# A nanobody against an Elstera cupin protein

The target was the (S)-ureidoglycine aminohydrolase cupin domain-containing protein from Elstera.

Target sequence: MSLPFLLDYRARGEESAPANPLRGSPITRVANQYVGANGHFFCGIWESTPGAWEVNYTEEEMCVLLAGKVRLIHRNGETREFKAGDAFIIPAGFVGVWETVETVRKLYAVAEA

Starting nanobody, numbered sequentially rather than by an antibody scheme: QVQLVESGGGSVQAGGSLRLSCAASGSIDSTYLVGWFRQAPGKEREGVAALRVEYRVRYYADSVKGRFTVSLDNAKNTVYLQMNSLKPEDTALYYCAATLKKGPINLGPDVYDYWGQGTQVTVSA

In silico complex, binder last:
């Protein structure tokens, strides 16, 4: 039996870094807090200090920025910027660059096919 | 090319604990999925735990949920399997596996490209 529960926006995350950053020396942290029954839906809190790296999304991701500023640069050159308070989608098939412009804290939910 | 080396196997009485280690030759943060598998004599290899590396998503077989925990120490480039409340049924050769290919989290062995040689875990009654 599964009951609804509260996510912890203050959770400490596990530290990492992108292997080949294009700019800066970003440090990320992730605290995943839920995994669905088949493992294809998960959500949690993610953080990043300034920097940029390549991303290739095969999954759908909903993002709510709790703090900071991000720039997403599509492979075709089109750019989108988002800041604290924004909610946005990174759709499956997006290939480009994630840039943390100001230290980001984000709530994410990911669905895989 | 990723090389994986398991260690930490051994013998333990039921109810005990062991921690397996899987040391990687390349950056473990570059892998997409890491998995732990086991094979008991006369049985097929089965997935025990998987880690979706980017989000640290952990997924477990029902038979070990609540008893086993997979984790990653990025500084040591090592994935761990903490096994608590061990049972004789957990006796098996345990393998670490990885893939760089994107895809959903998966306990099936066919999606994993790189395999360690295995470490034996024996749990006595």
């Amino acid at each position: 039996m599964s009951l609804p529960f509260l996510l912890d926006y203050r959770a400490r995350g596990e530290e990492s870094a992108p292997a080949n950053p294009l700019r800066g020396s970003p440090i990320t942290r992730v605290a995943n807090q839920y995994v669905g029954a088949n493992g294809h839906f998960f959500c949690g809190i993610w953080e990043s200090t300034p920097g940029a790296w390549e991303v290739n999304y095969t999954e759908e991701e909903m993002c709510v920025l709790l703090a900071g500023k991000v720039r997403l640069i599509h492979r075709n050159g089109e750019t989108r910027e988002f800041k604290a308070g924004d909610a946005f989608i990174i759709p499956a098939g997006f290939v480009g660059v994630w840039e943390t412009v100001e230290t980001v804290r984000k709530l994410y939910a990911v669905a895989e096919a | 090319q990723v090389q994986l080396v398991e260690s930490g196997g051994g013998s333990v009485q039921a109810g005990g604990s062991l921690r397996l280690s899987c040391a990687a030759s390349g950056s473990i943060d570059s892998t997409y999925l890491v998995g732990w598998f086991r094979q008991a004599p006369g049985k097929e290899r089965e997935g025990v735990a998987a880690l979706r590396v980017e989000y640290r998503v952990r997924y477990y077989a029902d038979s070990v949920k609540g008893r086993f925990t997979v984790s990653l120490d990025n500084a040591k480039n090592t994935v761990y399997l903490q096994m608590n409340s061990l049972k004789p049924e957990d006796t098996a050769l345990y393998y670490c596996a990885a893939t760089l290919k994107k895809g959903p989290i998966n306990l099936g062995p066919d999606v994993y490209d790189y395999w360690g040689q295995g470490t034996q875990v024996t749990v006595s009654a």

Nothing was tested at the bench, so every structure and every effect on binding described here is a model's prediction.

## Contacts across the binder's loops

Introduced into the starting binder, our first reference, Y32R/V57L was a large setback for predicted binding. Binder Tyr32 in CDR1 had grazed target Thr58, Glu59 and Glu112, while Val57 in CDR2 had rested against the target's hydrophobic Val35 and Phe42. The variant could not be placed reliably on the target, and neither substitution could be blamed individually.

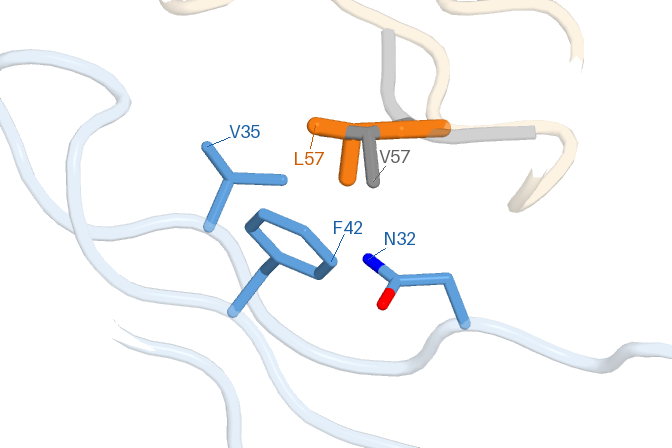
V57L near target Asn32, Val35 and Phe42, with the old side chain gray, the new one orange and target residues blue. Each close-up shows one of several predicted models, with close polar atoms joined by dashes; some don't hold up in repeat predictions, and the text doesn't count them.

P104D, in CDR3, likely made the binder looser than the reference. The proline ring had lain against target His40 and Glu112, whereas aspartate held no lasting contact. A carboxylate was probably a poor neighbor for Glu112, and losing proline may also have relaxed the loop.

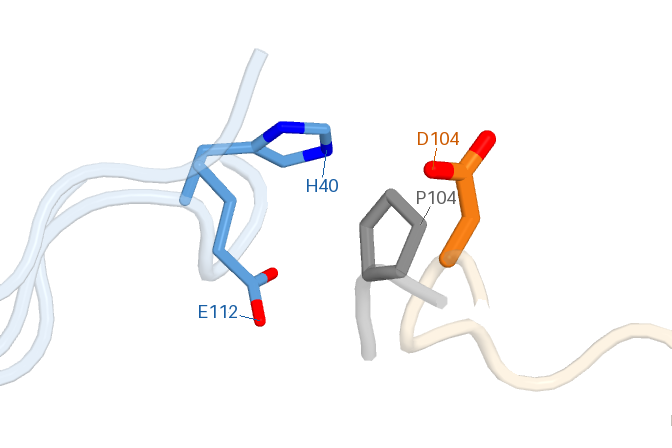
P104D beside target His40 and Glu112.

Under D29I/Y55V/R56H, predicted binding was far worse. Binder Asp29 in CDR1 had hydrogen-bonded to target Ser16. In CDR2, Tyr55 had nestled against target Phe42, Tyr108 and Val110 and hydrogen-bonded to Glu61, while Arg56 had lain along target Val30 and paired with Glu14. No trustworthy complex emerged to show which loss mattered.

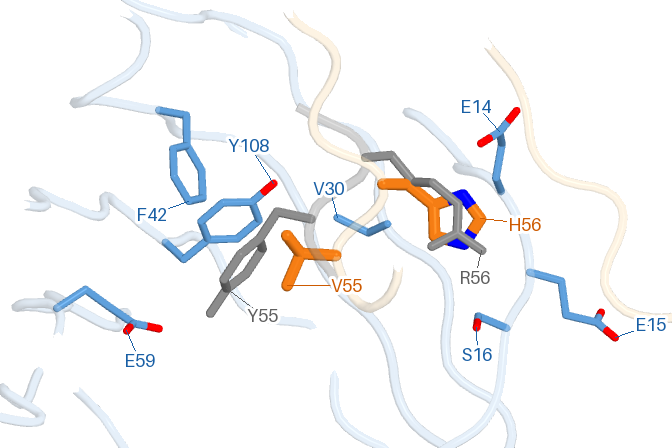
Y55V and R56H among target Glu14, Ser16, Val30, Phe42 and Tyr108.

## CDR2 and the target's strands

The modelled effect of Y55N on binding was strongly detrimental. Asparagine still met target Phe42 and made a backbone hydrogen bond to target Asn32, but gave up tyrosine's contacts with Tyr108, Val110 and Glu61. This suggested a pocket that needed a longer side chain to cover its hydrophobic walls and reach the glutamate.

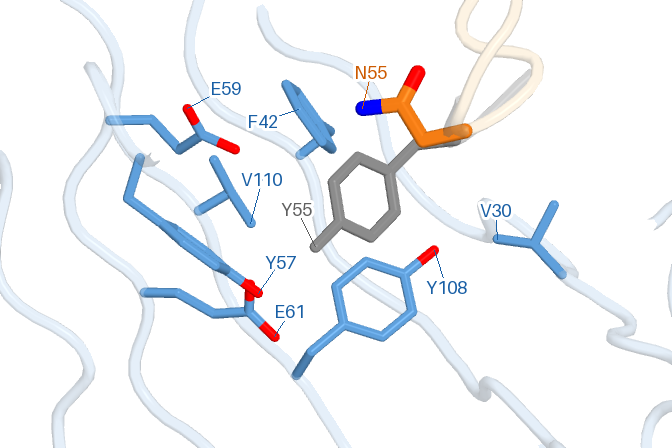
Y55N with target Phe42, Glu61, Tyr108 and Val110.

Swapping in R58N left the binder a weaker predicted partner for the target. Arginine had formed a salt bridge with target Glu14, while the shorter, neutral asparagine merely brushed target Val35. The lost charge pair was the likely cost.

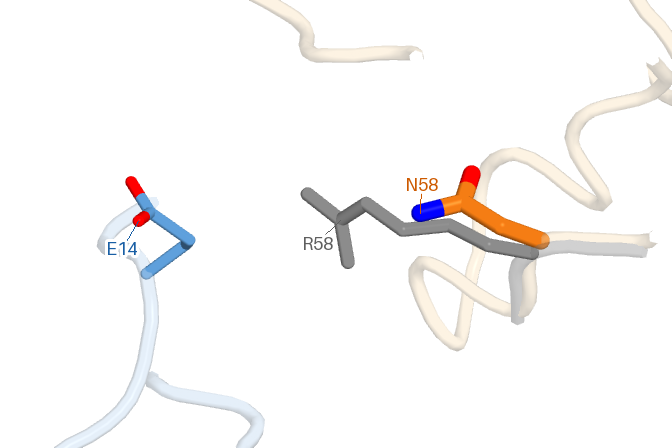
R58N near target Glu14.

Y55G/Y59W/I105L was expected to weaken binding greatly. Glycine removed the binder's pocket-filling side chain altogether. Binder Tyr59 had lined the target loop from Ala37 to Gly39, and Ile105 in CDR3 had touched target Gly39 and bonded through its backbone to Glu112. The variant had no dependable binding geometry. An emptied pocket was a plausible cause, though the other substitutions may have contributed.

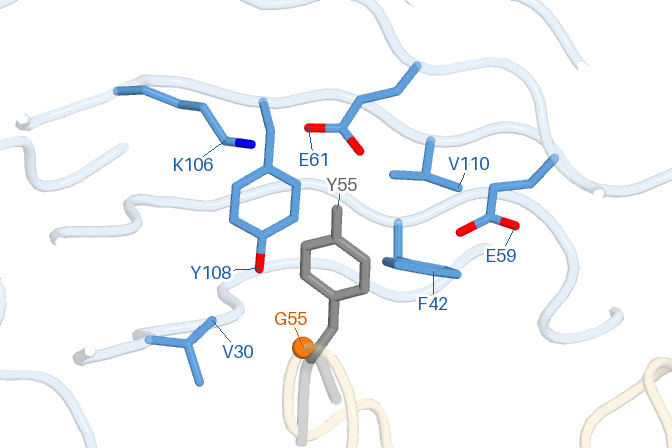
Y55G, with the variant laid onto the earlier design's pose, among target Phe42, Glu61, Tyr108 and Val110.

Introduced into CDR2, E54M was a setback for computed binding. Binder Glu54 had sat close to the like-charged target Glu59, and methionine only skimmed target Val30. However, the binder shifted, losing the salt bridge from its Arg52 to target Glu59 and the hydrogen bond from its Tyr55 to target Glu61. Those losses apparently outweighed any relief from repulsion.

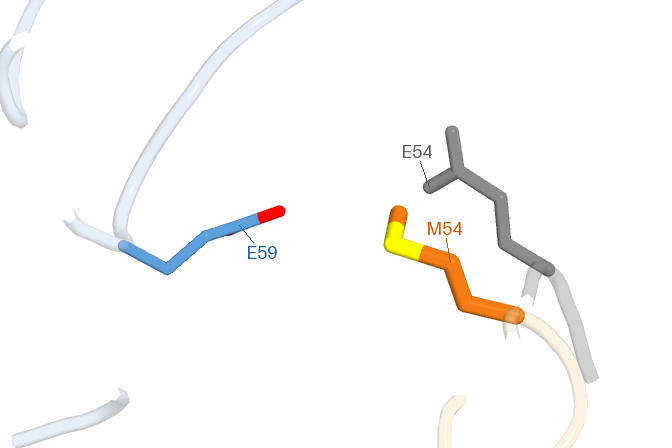
E54M near target Glu59.

V57I likely gave a looser binder than the reference. Isoleucine kept valine's contacts with target Val35 and Phe42 and added Asn32, but binder Tyr59 lost its hydrogen bond to the backbone of target Ala37. Together with the earlier leucine-containing variant, this hinted at little room for extra bulk.

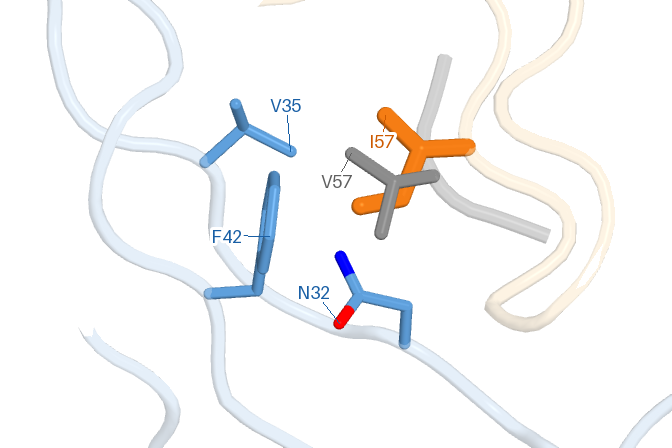
V57I against target Asn32, Val35 and Phe42.

## The edge of CDR3

Under D110E, predicted binding was essentially unaffected. Neither acidic side chain engaged the target consistently, so lengthening it had little to gain or disturb.

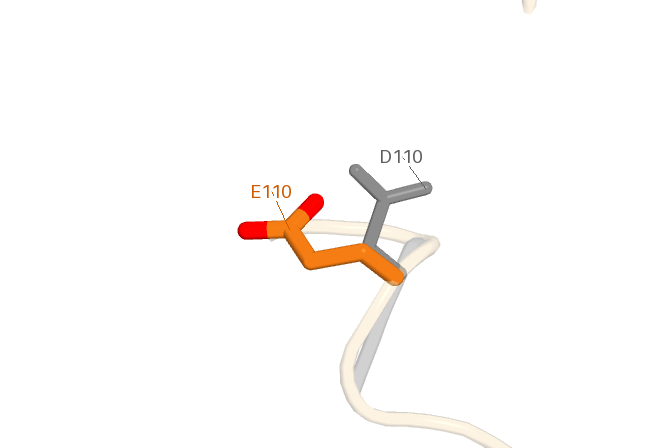
D110E, with no target residue close enough to be drawn.

## The pocket around target Glu61

The computed effect of Y55K on binding was favorable, and this variant became the reference. Lysine preserved the contacts with target Phe42, Tyr108 and Val110, added Val30, and replaced the hydrogen bond to Glu61 with a salt bridge. Its hydrocarbon stem could apparently stand in for the ring while its charged tip met the acid, despite target Lys106 nearby. Elsewhere, binder Lys102 gained a salt bridge to target Glu59, and binder Asp29 let go of target Ser16.

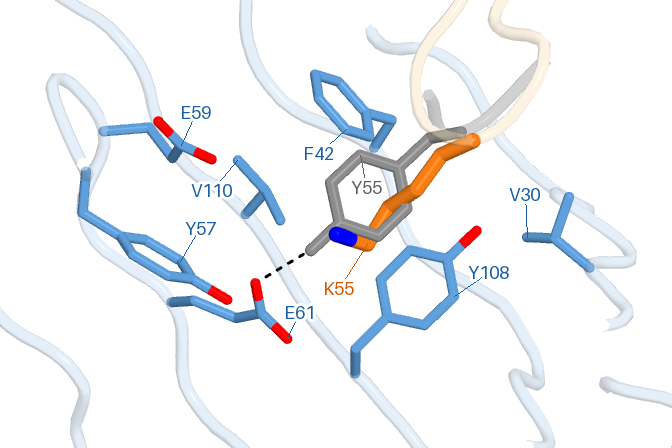
Y55K among target Val30, Phe42, Glu61, Tyr108 and Val110.

Swapping in K55R left a weaker binder in the prediction, so lysine stayed. Arginine kept the salt bridge to target Glu61 and still touched Phe42 and Tyr108, but lost Val30 and Val110. Positive charge alone was evidently insufficient, and the broad guanidinium group may have fitted less snugly.

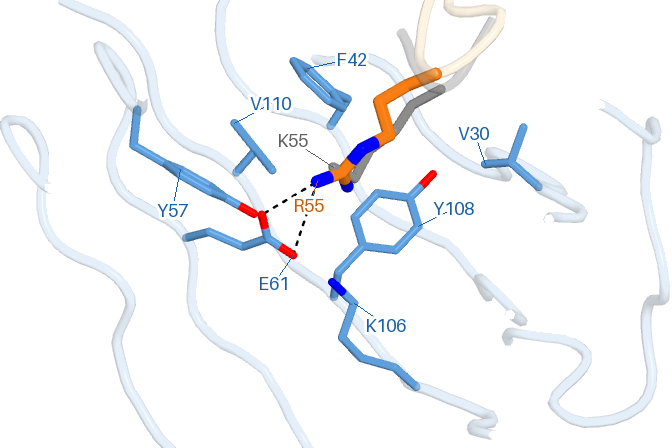
K55R among target Val30, Phe42, Glu61, Lys106 and Val110.

## The target's loops and flanking strands

Y59E/P104T/I105V was expected to weaken binding severely. Binder Tyr59, Pro104 and Ile105 had together held the target loop from Ala37 to His40, along with Glu112. The new glutamate and valine made no persistent contact, and threonine only grazed target Gly39. Losing this whole patch probably explained the result, though each substitution's share was unknown.

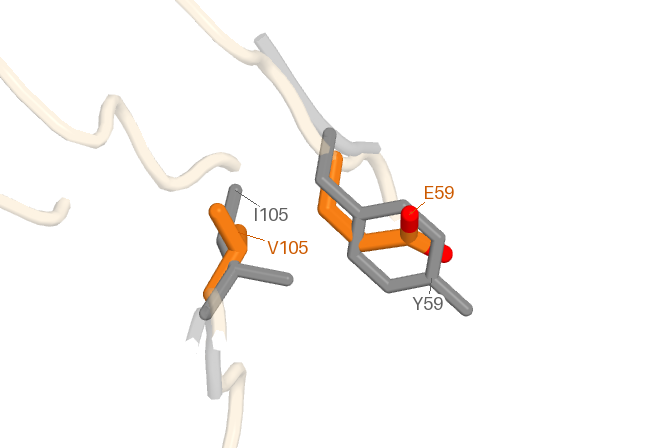
Y59E and I105V, with the old binder laid onto the new pose and no target residue close enough to be drawn.

Introduced together, D29L/R56L/G103I improved predicted binding and became the reference. Binder Leu29 settled against target Ala19, where aspartate had by then been unengaged. Leu56 still lay against target Glu14 and Val30, without arginine's salt bridge. In CDR3, glycine had skimmed target Thr58 and Glu112, and Ile103 skimmed just Glu112. Added hydrophobic contact may have helped, but no substitution could be credited alone.

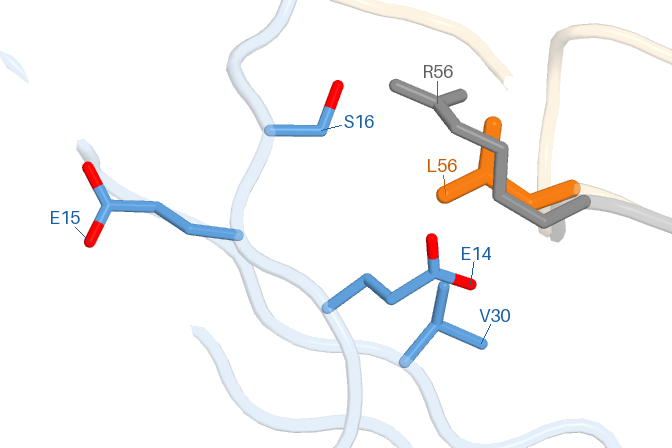
R56L beside target Glu14, Ser16 and Val30.

Y59I likely made the binder looser than this reference. Tyrosine had hydrogen-bonded to the backbone of target Ala37 and leaned on Asn38 and Gly39. Isoleucine, shorter and lacking a hydroxyl, made only glancing contact with target Val35 and Gly39, which probably cost grip in this setting.

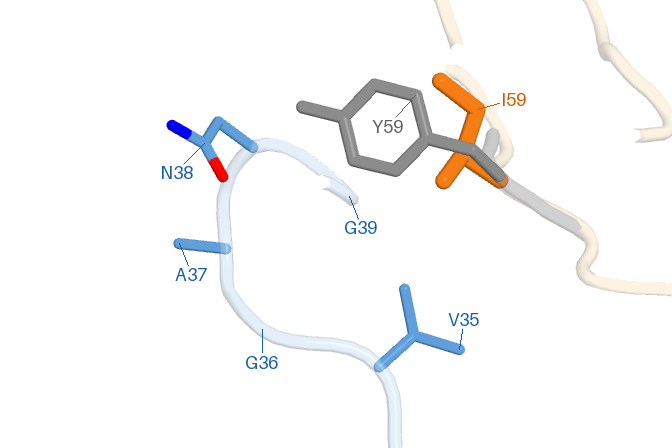
Y59I beside target Val35, Ala37, Asn38 and Gly39.

Under Y32E/Y59I, modelled binding was better, and both substitutions were carried forward. Binder Tyr32 had been hydrogen-bonding to target Glu112, whereas Glu32 had no stable partner, and Ile59 only brushed target Ala37 to Gly39. Meanwhile, binder Lys55 traded target Val110 for Phe42, Trp46 and a backbone hydrogen bond to Asn32. Since Y59I alone had been unfavorable, Y32E made the difference in this pairing. Its own contacts did not explain why, though it may have helped reseat Lys55.

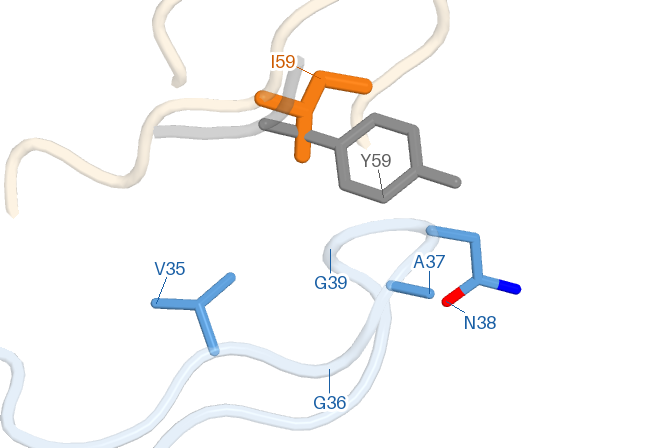
Y59I alongside target Ala37, Asn38 and Gly39.

## CDR1 and the acidic patch at target Glu59

The predicted effect of L29P/R52T on binding was strongly detrimental. Proline weakened leucine's contact with target Ala19. Binder Arg52 in CDR2 had rested on target Phe42 and formed salt bridges with Glu59 and Glu112, all of which threonine lost. Binder Lys55 also slipped from target Val30 and Trp46 while picking up Glu59. Removing arginine from this acidic patch seemed the likelier cause, but it was never tested alone.

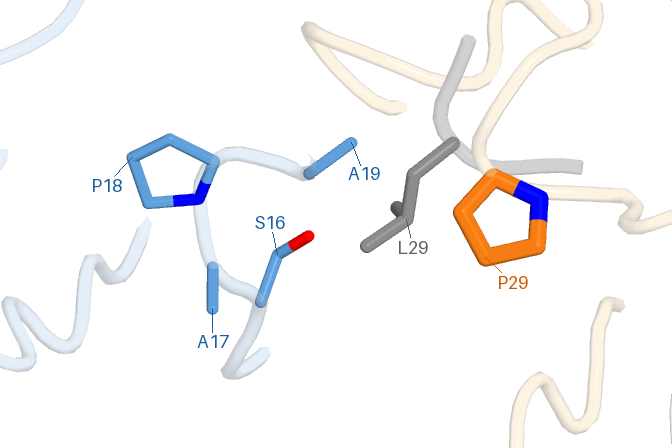
L29P beside target Ser16, Pro18 and Ala19.

Swapping in L29F/K102R left the binder weaker in the model. Phenylalanine touched target Ala19 as leucine had. In CDR3, arginine kept lysine's contact with target Thr58 and salt bridge to Glu59, adding a hydrogen bond to the backbone of target Asn56. These contacts did not account for the decline, although binder Lys55 did lose target Trp46.

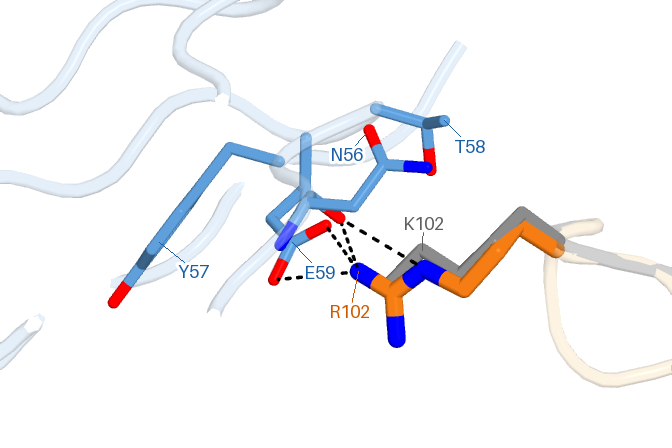
K102R near target Asn56, Thr58 and Glu59.

## What this target wants from a binder

The best design overall carried D29L/Y32E/Y55K/R56L/Y59I/G103I. It was predicted to bind far better than the starting nanobody, with a confidently modelled interface.

Final sequence: QVQLVESGGGSVQAGGSLRLSCAASGSILSTELVGWFRQAPGKEREGVAALRVEKLVRIYADSVKGRFTVSLDNAKNTVYLQMNSLKPEDTALYYCAATLKKIPINLGPDVYDYWGQGTQVTVSA

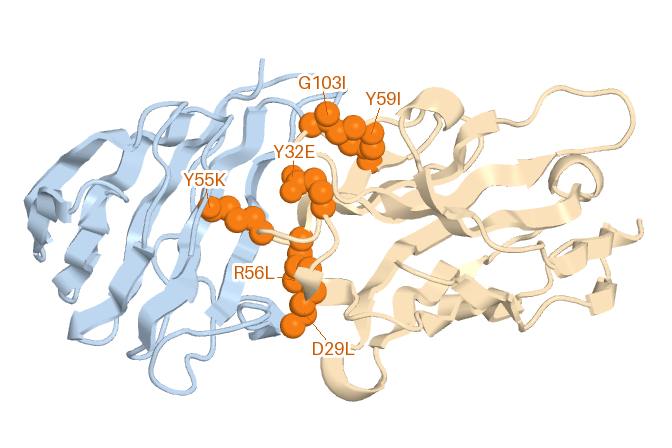
The whole final complex, with the target pale blue, the binder pale orange and side chains that differ from the start as orange spheres.

The predictions favored an interface centered on CDR2. Binder position 55 needed a long side chain that could lie against target Val30, Phe42, Trp46 and Tyr108 and reach Glu61. Lysine suited it better than tyrosine or arginine, and every variant with a short residue there fared badly.

Around that pocket, the favored design placed positive charges opposite the target's acids: binder Arg58 at Glu14, Arg52 at Glu59 and Glu112, and Lys102 at Glu59. Nonpolar residues supplied the packing, with a compact Val57 against target Val35 and Phe42, and binder Pro104 and Ile105 against target Gly39 and His40. Binder Leu29, Leu56 and Ile103 were supported only as a group, and Ile59 only alongside Glu32.

The predictions argued against enlarging binder Val57, neutralizing Arg58, putting an acid at position 104, or stripping the contacts with the target's Ala37 to His40 loop all at once. They also favored keeping binder Glu54 over methionine despite its like-charged neighbor, since a locally sensible substitution could unsettle contacts elsewhere.